Side-chain swaps in an antibody Fv modelled against a Clr5 domain-containing protein

The target was a Clr5 domain-containing protein from Dactylonectria estremocensis, possibly a single domain of it.

Target sequence: MPRPVINISHLRQEITILYEDELTIQSIIESLSSDYGIGIGRSTLYRNLKEWGLSRQVKTTTSPALRDRIKQMFFQDCLKDKLILRRLQDEGYTISIAGLRKIRKEHGMFRR

Starting Fv, numbered sequentially along the heavy (H:) and light (L:) chains: VH: EVQLQQSGPELVKPGASVKVSCKASGYTFTYGRLYWVKQNHGESLEWIAYINLLPGKAFYNQKFQGKATVTLDKSSSTAFMHLNSLTSEDSAVYYCARFTMLGSFWGQGTLVTVSA VL: QAVVTQESALTTSPGETVTLTCRSSTGAAMAEYLVNWVQEKPDHLFSGLIGVPNNRAPGVPARFSGSLTGDKAVLTITGAQTEDEAIYFCALRYGRNLVFGGGTKLTVL

Folding the sequences together gives this model.
């Protein structure tokens, strides 16, 4: 039996306005949960935004700024790789989990 | 617990301005909309504006465009509403309010009286 | 430019069940809105009662409940108490807009 498609079409206008209000993806998810009682995942939100023709630019460069941002989240905020990756993507970076781990390894970012 | 504490009552002359504050206590001052609402003498309620707490951008009811300006100080968890060029029609109780799936949370209100 | 309509006044007695209604002038199904119920008591004291769709706010008695039926939102007070005498507003959110009904003054005699 195919999984039912979650219909959020009645929320399209609300989500579009939040998106146009320049909320981050995480802020939109939290606002939907907090204000509208709707729990959707990041991938569901991305898919719907793309389907509706709403996309934000994604940064694709490896740079000192990216490295320093990773270092801050790893050492100062003590975040795990999955959460670091999610925050980088919300900030507009294009990076994979493999790319993140490569940068950490190359710069000696290890925890014991 | 979420609480919204507003500044005290204002008595001002026509043509003056007033700035109402709304200080939140609690963790939820991070996301969502904070609305400003006017209660007219006849009990009616109208929304004036809202601010998205992140990134701190305000949006206005067309009726109040140019009358109200809403700002946010994230470091103090305080929102502000500035009303300009006051007339007797601006005499009202003003509220900040947050609407969630668990209901709404309201400030205690700020009475603004515009008197010649 | 929706107009939200509520009964202007209702009278009930302690222990009785009373219903307050809220509808949009557009005739749109109430499920298209995010509906909240709000109580105003003397000295301009506003308290949220019911969130979306029928979540009682913390501390709100179980006698308060909300429901949606077609183009109506309904607030039900099952076994009204004298302290329930107040003005009740519905608030509808849609897009950027927050629209209030005119309020229902409930008298409990």
């Amino acid at each position: 039996m195919p999984r039912p498609v979650i219909n959020i079409s009645h929320l399209r206008q609300e989500i579009t306005i939040l998106y146009e209000d320049e909320l981050t993806i995480q802020s939109i998810i939290e606002s939907l949960s907090s204000d509208y009682g709707i729990g959707i995942g990041r991938s569901t939100l991305y898919r719907n935004l793309k389907e509706w023709g709403l996309s934000r630019q994604v940064k694709t460069t490896t740079s000192p700024a990216l490295r320093d941002r990773i270092k801050q989240m790893f050492f100062q905020d003590c975040l795990k790789d999955k959460l670091i990756l999610r925050r980088l993507q919300d900030e507009g970076y294009t990076i994979s989990i493999a790319g993140l781990r490569k940068i950490r390894k190359e710069h000696g970012m290890f925890r014991r | 617990e979420v609480q919204l504490q507003q500044s005290g009552p204002e008595l001002v002359k026509p043509g003056a301005s007033v700035k109402v504050s709304c200080k939140a206590s609690g963790y939820t001052f991070t996301y969502g909309r904070l609305y400003w609402v006017k209660q007219n003498h006849g009990e009616s309620l109208e929304w004036i504006a809202y601010i998205n707490l992140l990134p701190g951008k305000a949006f206005y009811n067309q009726k109040f465009q140019g009358k109200a300006t809403v700002t946010l100080d994230k470091s103090s968890s305080t929102a502000f509403m500035h009303l300009n060029s006051l007339t007797s029609e601006d005499s009202a109780v003003y509220y900040c309010a947050r609407f969630t799936m668990l209901g709404s949370f309201w400030g205690q209100g700020t009475l603004v009286t515009v008197s010649a | 430019q929706a107009v939200v309509t509520q009964e202007s006044a209702l009278t009930t007695s302690p222990g009785e069940t009373v219903t307050l209604t809220c509808r949009s002038s557009t005739g749109a199904a109430m499920a298209e809105y995010l509906v909240n119920w709000v109580q105003e008591k003397p000295d301009h004291l506003f308290s949220g009662l019911i969130g979306v769709p029928n979540n009682r706010a913390p501390g709100v008695p179980a006698r308060f409940s909300g429901s949606l039926t077609g183009d109506k939102a309904v607030l039900t007070i099952t076994g009204a108490q004298t302290e329930d005498e107040a003005i009740y507003f519905c608030a509808l959110r849609y897009g950027r807009n927050l629209v209030f009904g005119g309020g229902t003054k409930l008298t409990v005699l």

All structures and outcomes below are model predictions, and none was checked by experiment.

The first candidate swapped Y to K at position H:31, in CDR-H1, and was inferior to the start by the score. Neither design could be placed reliably on the target, so contacts offered no explanation. The start remained the running best.

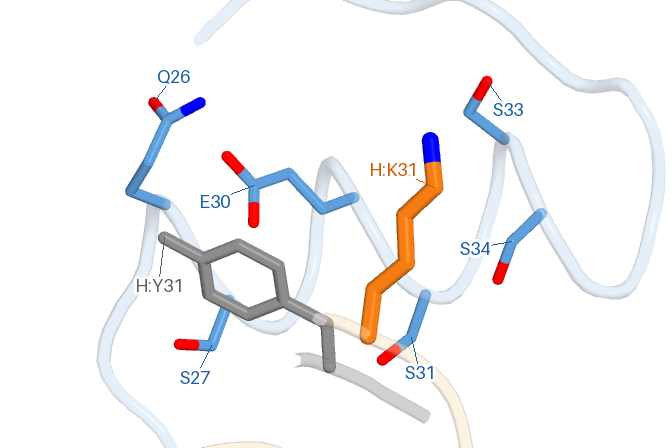
Y to K at H:31 near target E30, S31 and S34, with the old side chain gray, the new one orange and target residues blue. Each close-up shows one of several predicted models, with close polar atoms joined by dashes; the text follows the consensus of the predictions, so the two can differ.

Swapping N to H at position H:52, in CDR-H2, gave a predicted gain. The Fv now took a defined pose, in which H:H52 hydrogen-bonded to target D21 and lay against both D21 and L23. An imidazole ring offers a hydrogen-bond donor and a flat face, which probably suited this pairing of an acid and an aliphatic side chain. This candidate became the running best.

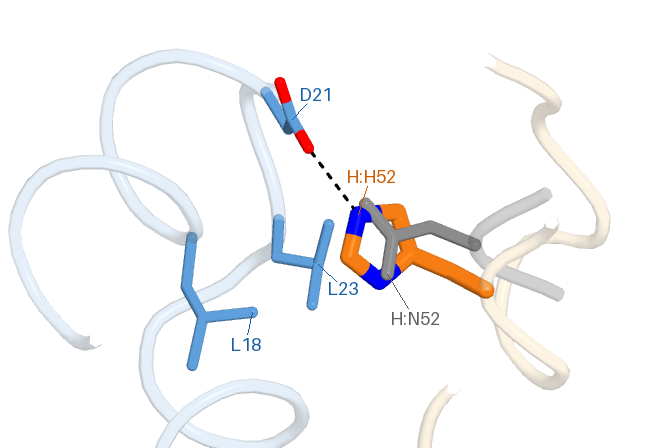
N to H at H:52 with target L18, D21 and L23.

The swap of L to I at position L:34, in CDR-L1, left the score essentially unchanged. Leucine had touched target E14 and Y36, whereas isoleucine touched Q13 and E14. Target Q13 also gained a backbone hydrogen bond with L:E32 and lost its contact with L:Y94. These exchanges apparently cancelled out, and the swap was not kept.

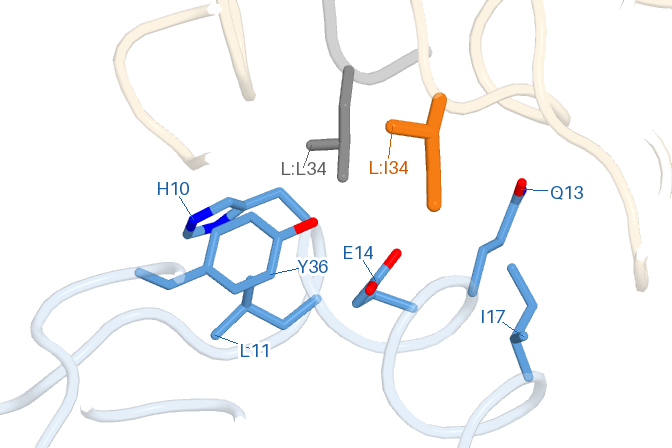
L to I at L:34 with target Q13, E14, I17 and Y36.

Changing P to R at position H:55, in CDR-H2, was expected to hurt. Proline had rested against target L23, and with arginine the model no longer settled on a pose. A long, charged side chain was plausibly a poor substitute for a compact ring that both covered the leucine and stiffened the loop. Proline stayed.

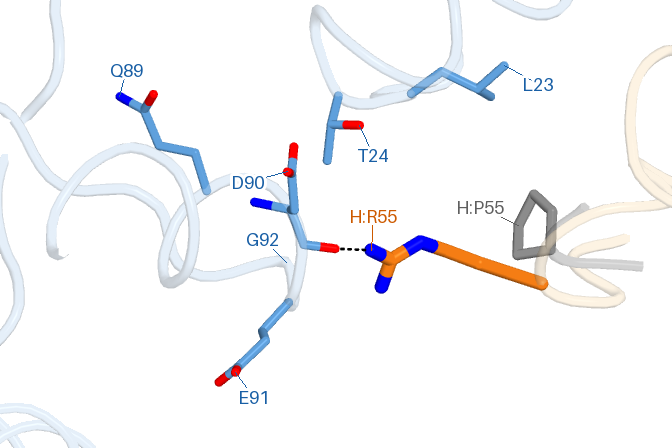
P to R at H:55 with target L23 and T24 among the residues drawn.

The next candidate, A to N at position L:57 in CDR-L2, was superior by the score. Neither residue made a lasting contact with the target, so any effect was presumably indirect. Elsewhere, H:K57 formed a salt bridge with target E22, and L:R93 gained a salt bridge and close contact with D35. Hydrogen bonds from H:R98 to the target S34 backbone and from L:R93 to Y36 disappeared, as did the contact of L:L34 with E14. The swap joined the running best.

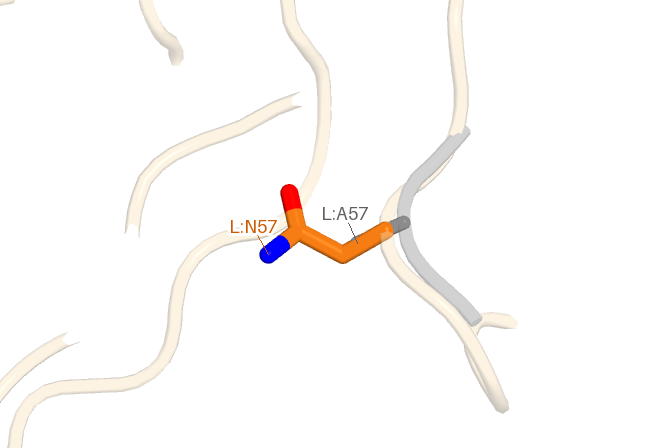
A to N at L:57, with the old binder laid onto the new pose and no target residue near enough to draw.

Swapping H to Q at position H:52 produced a large predicted loss. Glutamine kept the hydrogen bond to target D21 and the contacts with D21 and L23, but the pose shifted. H:R33 lost its salt bridge to target E14 and its backbone hydrogen bond to D35, touching I17 instead. H:Y31 traded its backbone hydrogen bond to target S34 for contacts with E30 and S31. Reproducing the local contacts was evidently not enough, and histidine was retained.

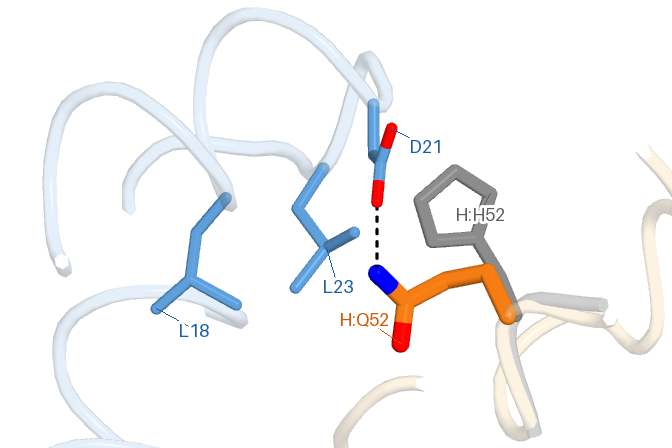
H to Q at H:52 with target L18, D21 and L23, the old binder laid onto the new pose.

The candidate with R to Y at position H:33, in CDR-H1, was far inferior by the score. Tyrosine hydrogen-bonded to target E14 and lay against E14 and L18, but the salt bridge to E14 and the backbone hydrogen bond to D35 were gone. H:Y50 and H:M101 gained contacts with target D21 and L11, while H:Y31, H:P55 and L:L34 lost theirs with S34, L23 and Y36. This acidic site appeared to favor a positive charge over an aromatic ring, and arginine stayed.

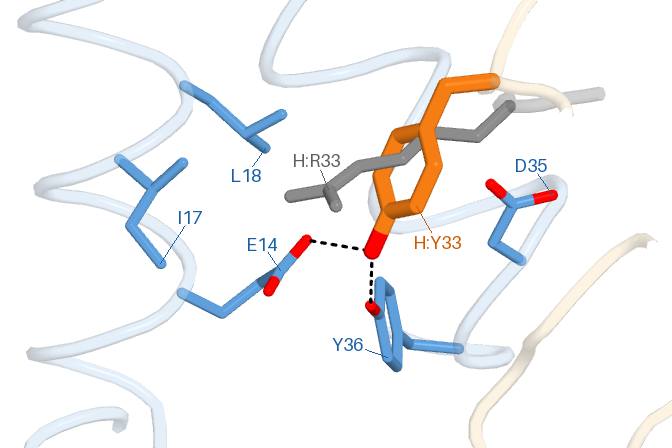
R to Y at H:33 with target E14, I17, L18, D35 and Y36.

A predicted loss followed the swap of Y to N at position L:94, in CDR-L3. Asparagine hydrogen-bonded to target Q13, where the tyrosine had rested, and neighboring L:R93 lost its close fit against D35. The new bond probably did not repay the lost surface contact. The running best was unchanged.

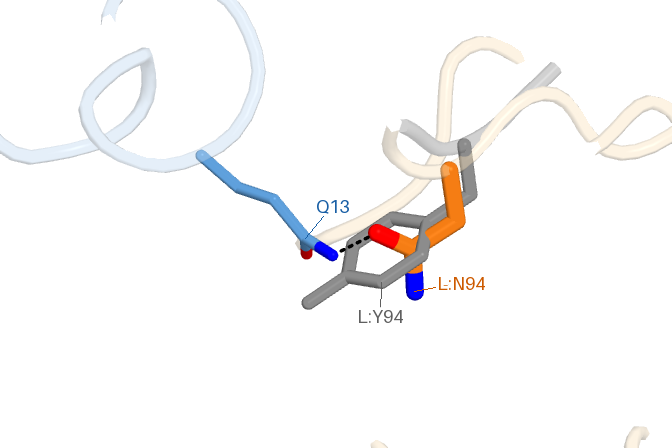
Y to N at L:94 with target Q13.

Swapping L to D at position H:54, in CDR-H2, was expected to help. Leucine had only grazed target L23 and S27, whereas aspartate hydrogen-bonded to S27. A short polar group able to pair with the serine seemed more useful than a hydrophobic one with little to cover, even on this acid-rich face. The swap was carried into the running best.

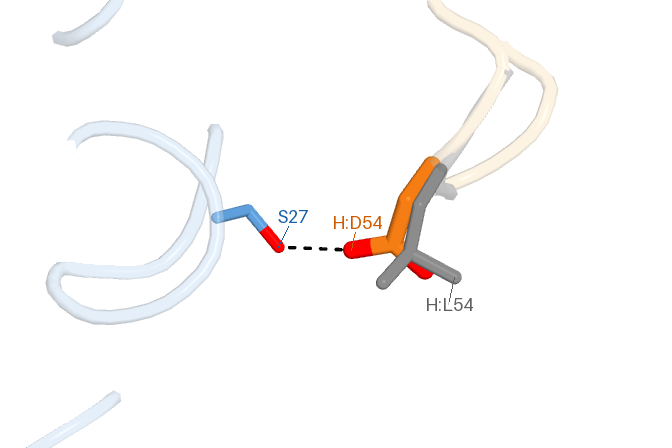
L to D at H:54 with target S27.

The swap of G to A at position H:32, in CDR-H1, brought a large predicted loss. Glycine had brushed target S31, S34 and D35, while alanine held no stable contact. Target D35 also lost its backbone hydrogen bond with H:R33 and its close contact with L:R93. The added methyl may have hindered the loop's approach or altered its backbone shape. Glycine was kept.

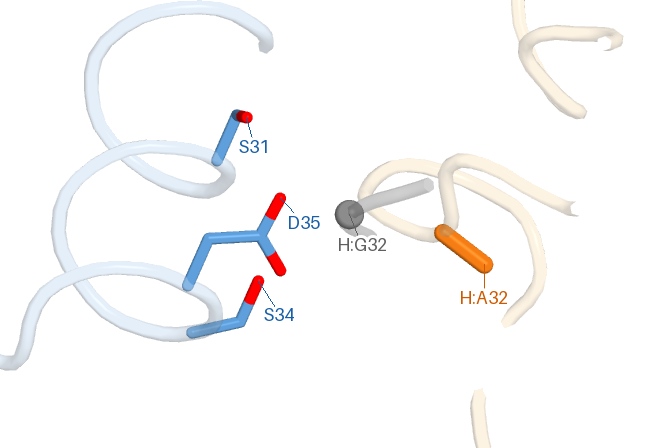
G to A at H:32 with target S31, S34 and D35.

Changing Y to N at position H:27, in CDR-H1, made no appreciable difference to the score. Neither side chain engaged the target consistently, which fitted a position outside the interface. The swap was not adopted.

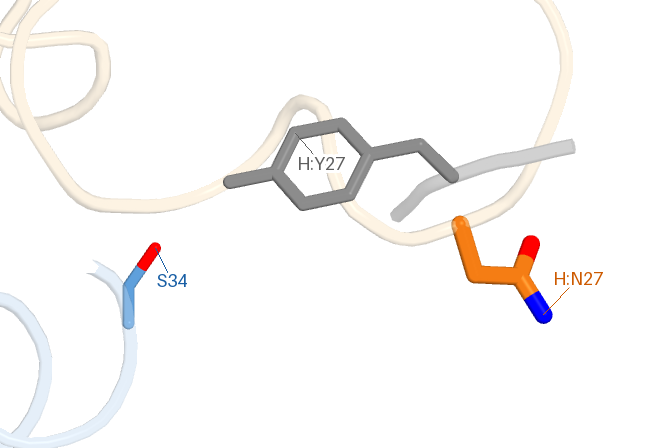
Y to N at H:27 with target S34.

The candidate with R to N at position L:93, in CDR-L3, was inferior by the score. Arginine had formed salt bridges with both target E14 and D35 and had lain against D35. Asparagine made no persistent contact, presumably lacking both the reach and the charge. Arginine remained.

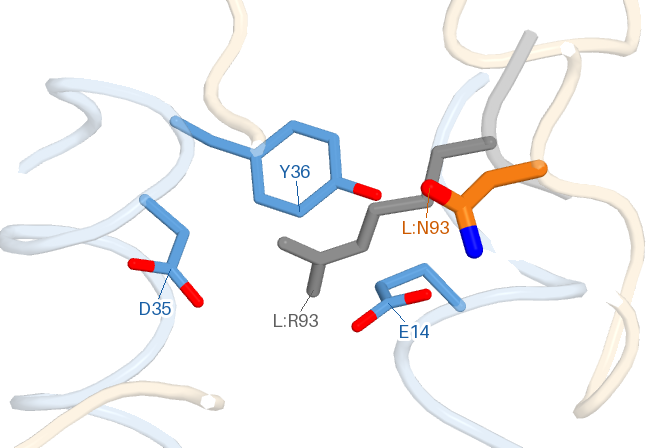
R to N at L:93 with target E14, D35 and Y36.

Swapping H to D at position H:52 was expected to hurt greatly. Aspartate still touched target L23 but hydrogen-bonded to S27 instead of D21, perhaps repelled by the like charge. The pose shifted, bringing H:Y31 to target Q26 and giving H:D54 a hydrogen bond to T24 and a backbone one to S27. As with glutamine, the bonds of H:R33 to target E14 and D35 and of H:Y31 to S34 were lost. The running best stood.

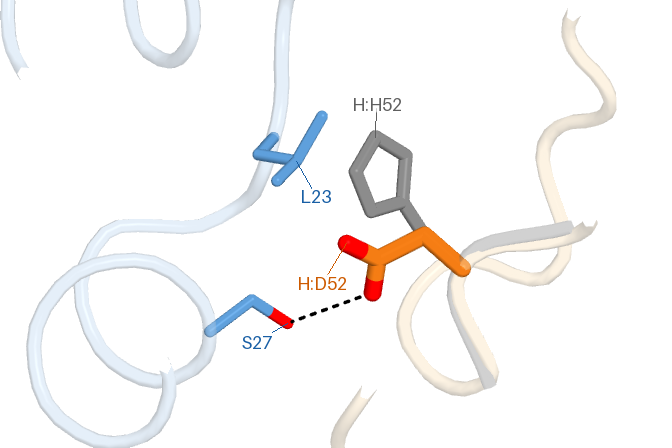
H to D at H:52 with target L23 and S27, the old binder laid onto the new pose.

The swap of M to L at position H:101, in CDR-H3, gave a predicted loss. Both residues made a main-chain hydrogen bond with target D35 and leaned on Y36, so their own contacts did not explain it. Although H:D54 gained a backbone hydrogen bond with target S27 and L:L34 touched E14, L:R93 lost its salt bridge and close contact with D35. Branched leucine may have disturbed that pairing, and methionine was retained.

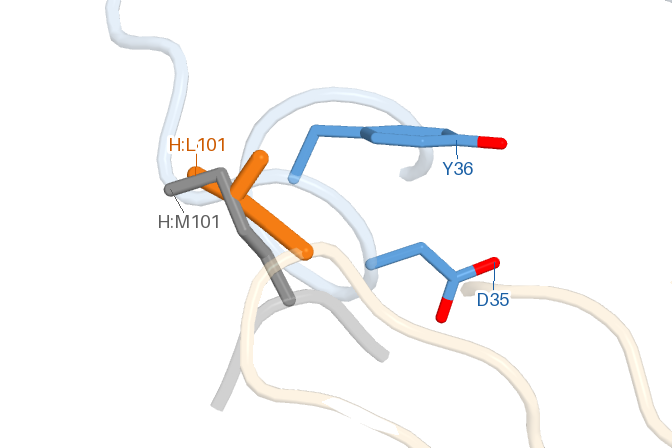
M to L at H:101 with target D35 and Y36.

The candidate with H to I at position H:52 was far inferior by the score. Isoleucine could not replace the hydrogen bond to target D21, and no dependable pose emerged. Since polar asparagine and glutamine had also fallen short, histidine's advantage probably lay in ring shape and hydrogen bonding together. The swap was discarded.

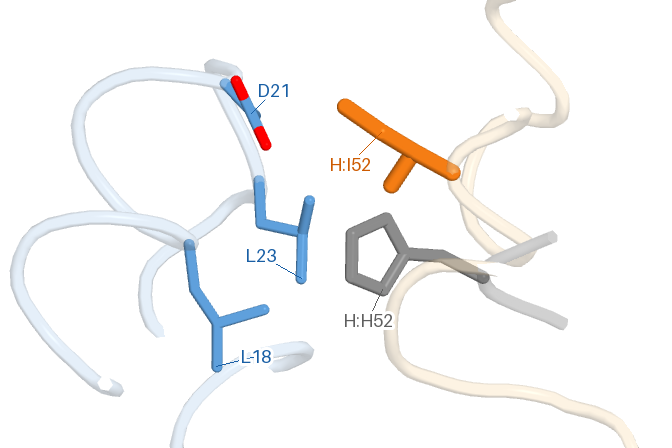
H to I at H:52 with target L18, D21 and L23.

The best design overall combined N to H at H:52, A to N at L:57 and L to D at H:54. It was far superior to the start by the score, and its interface was predicted with moderate confidence.

Final Fv: VH: EVQLQQSGPELVKPGASVKVSCKASGYTFTYGRLYWVKQNHGESLEWIAYIHLDPGKAFYNQKFQGKATVTLDKSSSTAFMHLNSLTSEDSAVYYCARFTMLGSFWGQGTLVTVSA VL: QAVVTQESALTTSPGETVTLTCRSSTGAAMAEYLVNWVQEKPDHLFSGLIGVPNNRNPGVPARFSGSLTGDKAVLTITGAQTEDEAIYFCALRYGRNLVFGGGTKLTVL

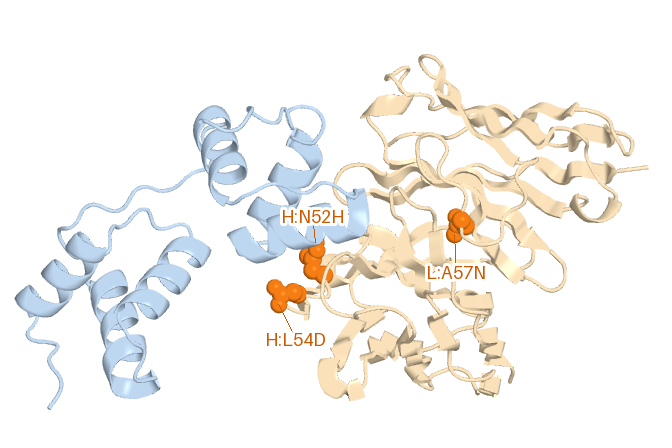
The final complex, with the target pale blue, the binder pale orange and side chains that differ from the start as orange spheres.

Against this acidic, mostly helical site, the predictions favored long, positively charged side chains: H:R33 for target E14, and L:R93 for E14 and D35. Further salt bridges, from H:R98 to target D35, L:R96 to D21 and H:K57 to E22, were modelled but never probed by a swap. Around target D21, L23 and S27, the predictions favored histidine at H:52, compact proline at H:55 and a short hydrogen-bond acceptor at H:54. They also preferred glycine at H:32, methionine at H:101 against target Y36, an aromatic ring at L:94 against Q13 and, for less clear reasons, asparagine at L:57.

The swaps tried at H:27 and L:34 were tolerated without gain. The predictions argued against neutralizing the arginines at H:33 and L:93, enlarging H:32, placing arginine at H:55 or replacing histidine at H:52. Many of the losing swaps loosened contacts with target E14 or D35, so the favored designs were those that kept both acids engaged.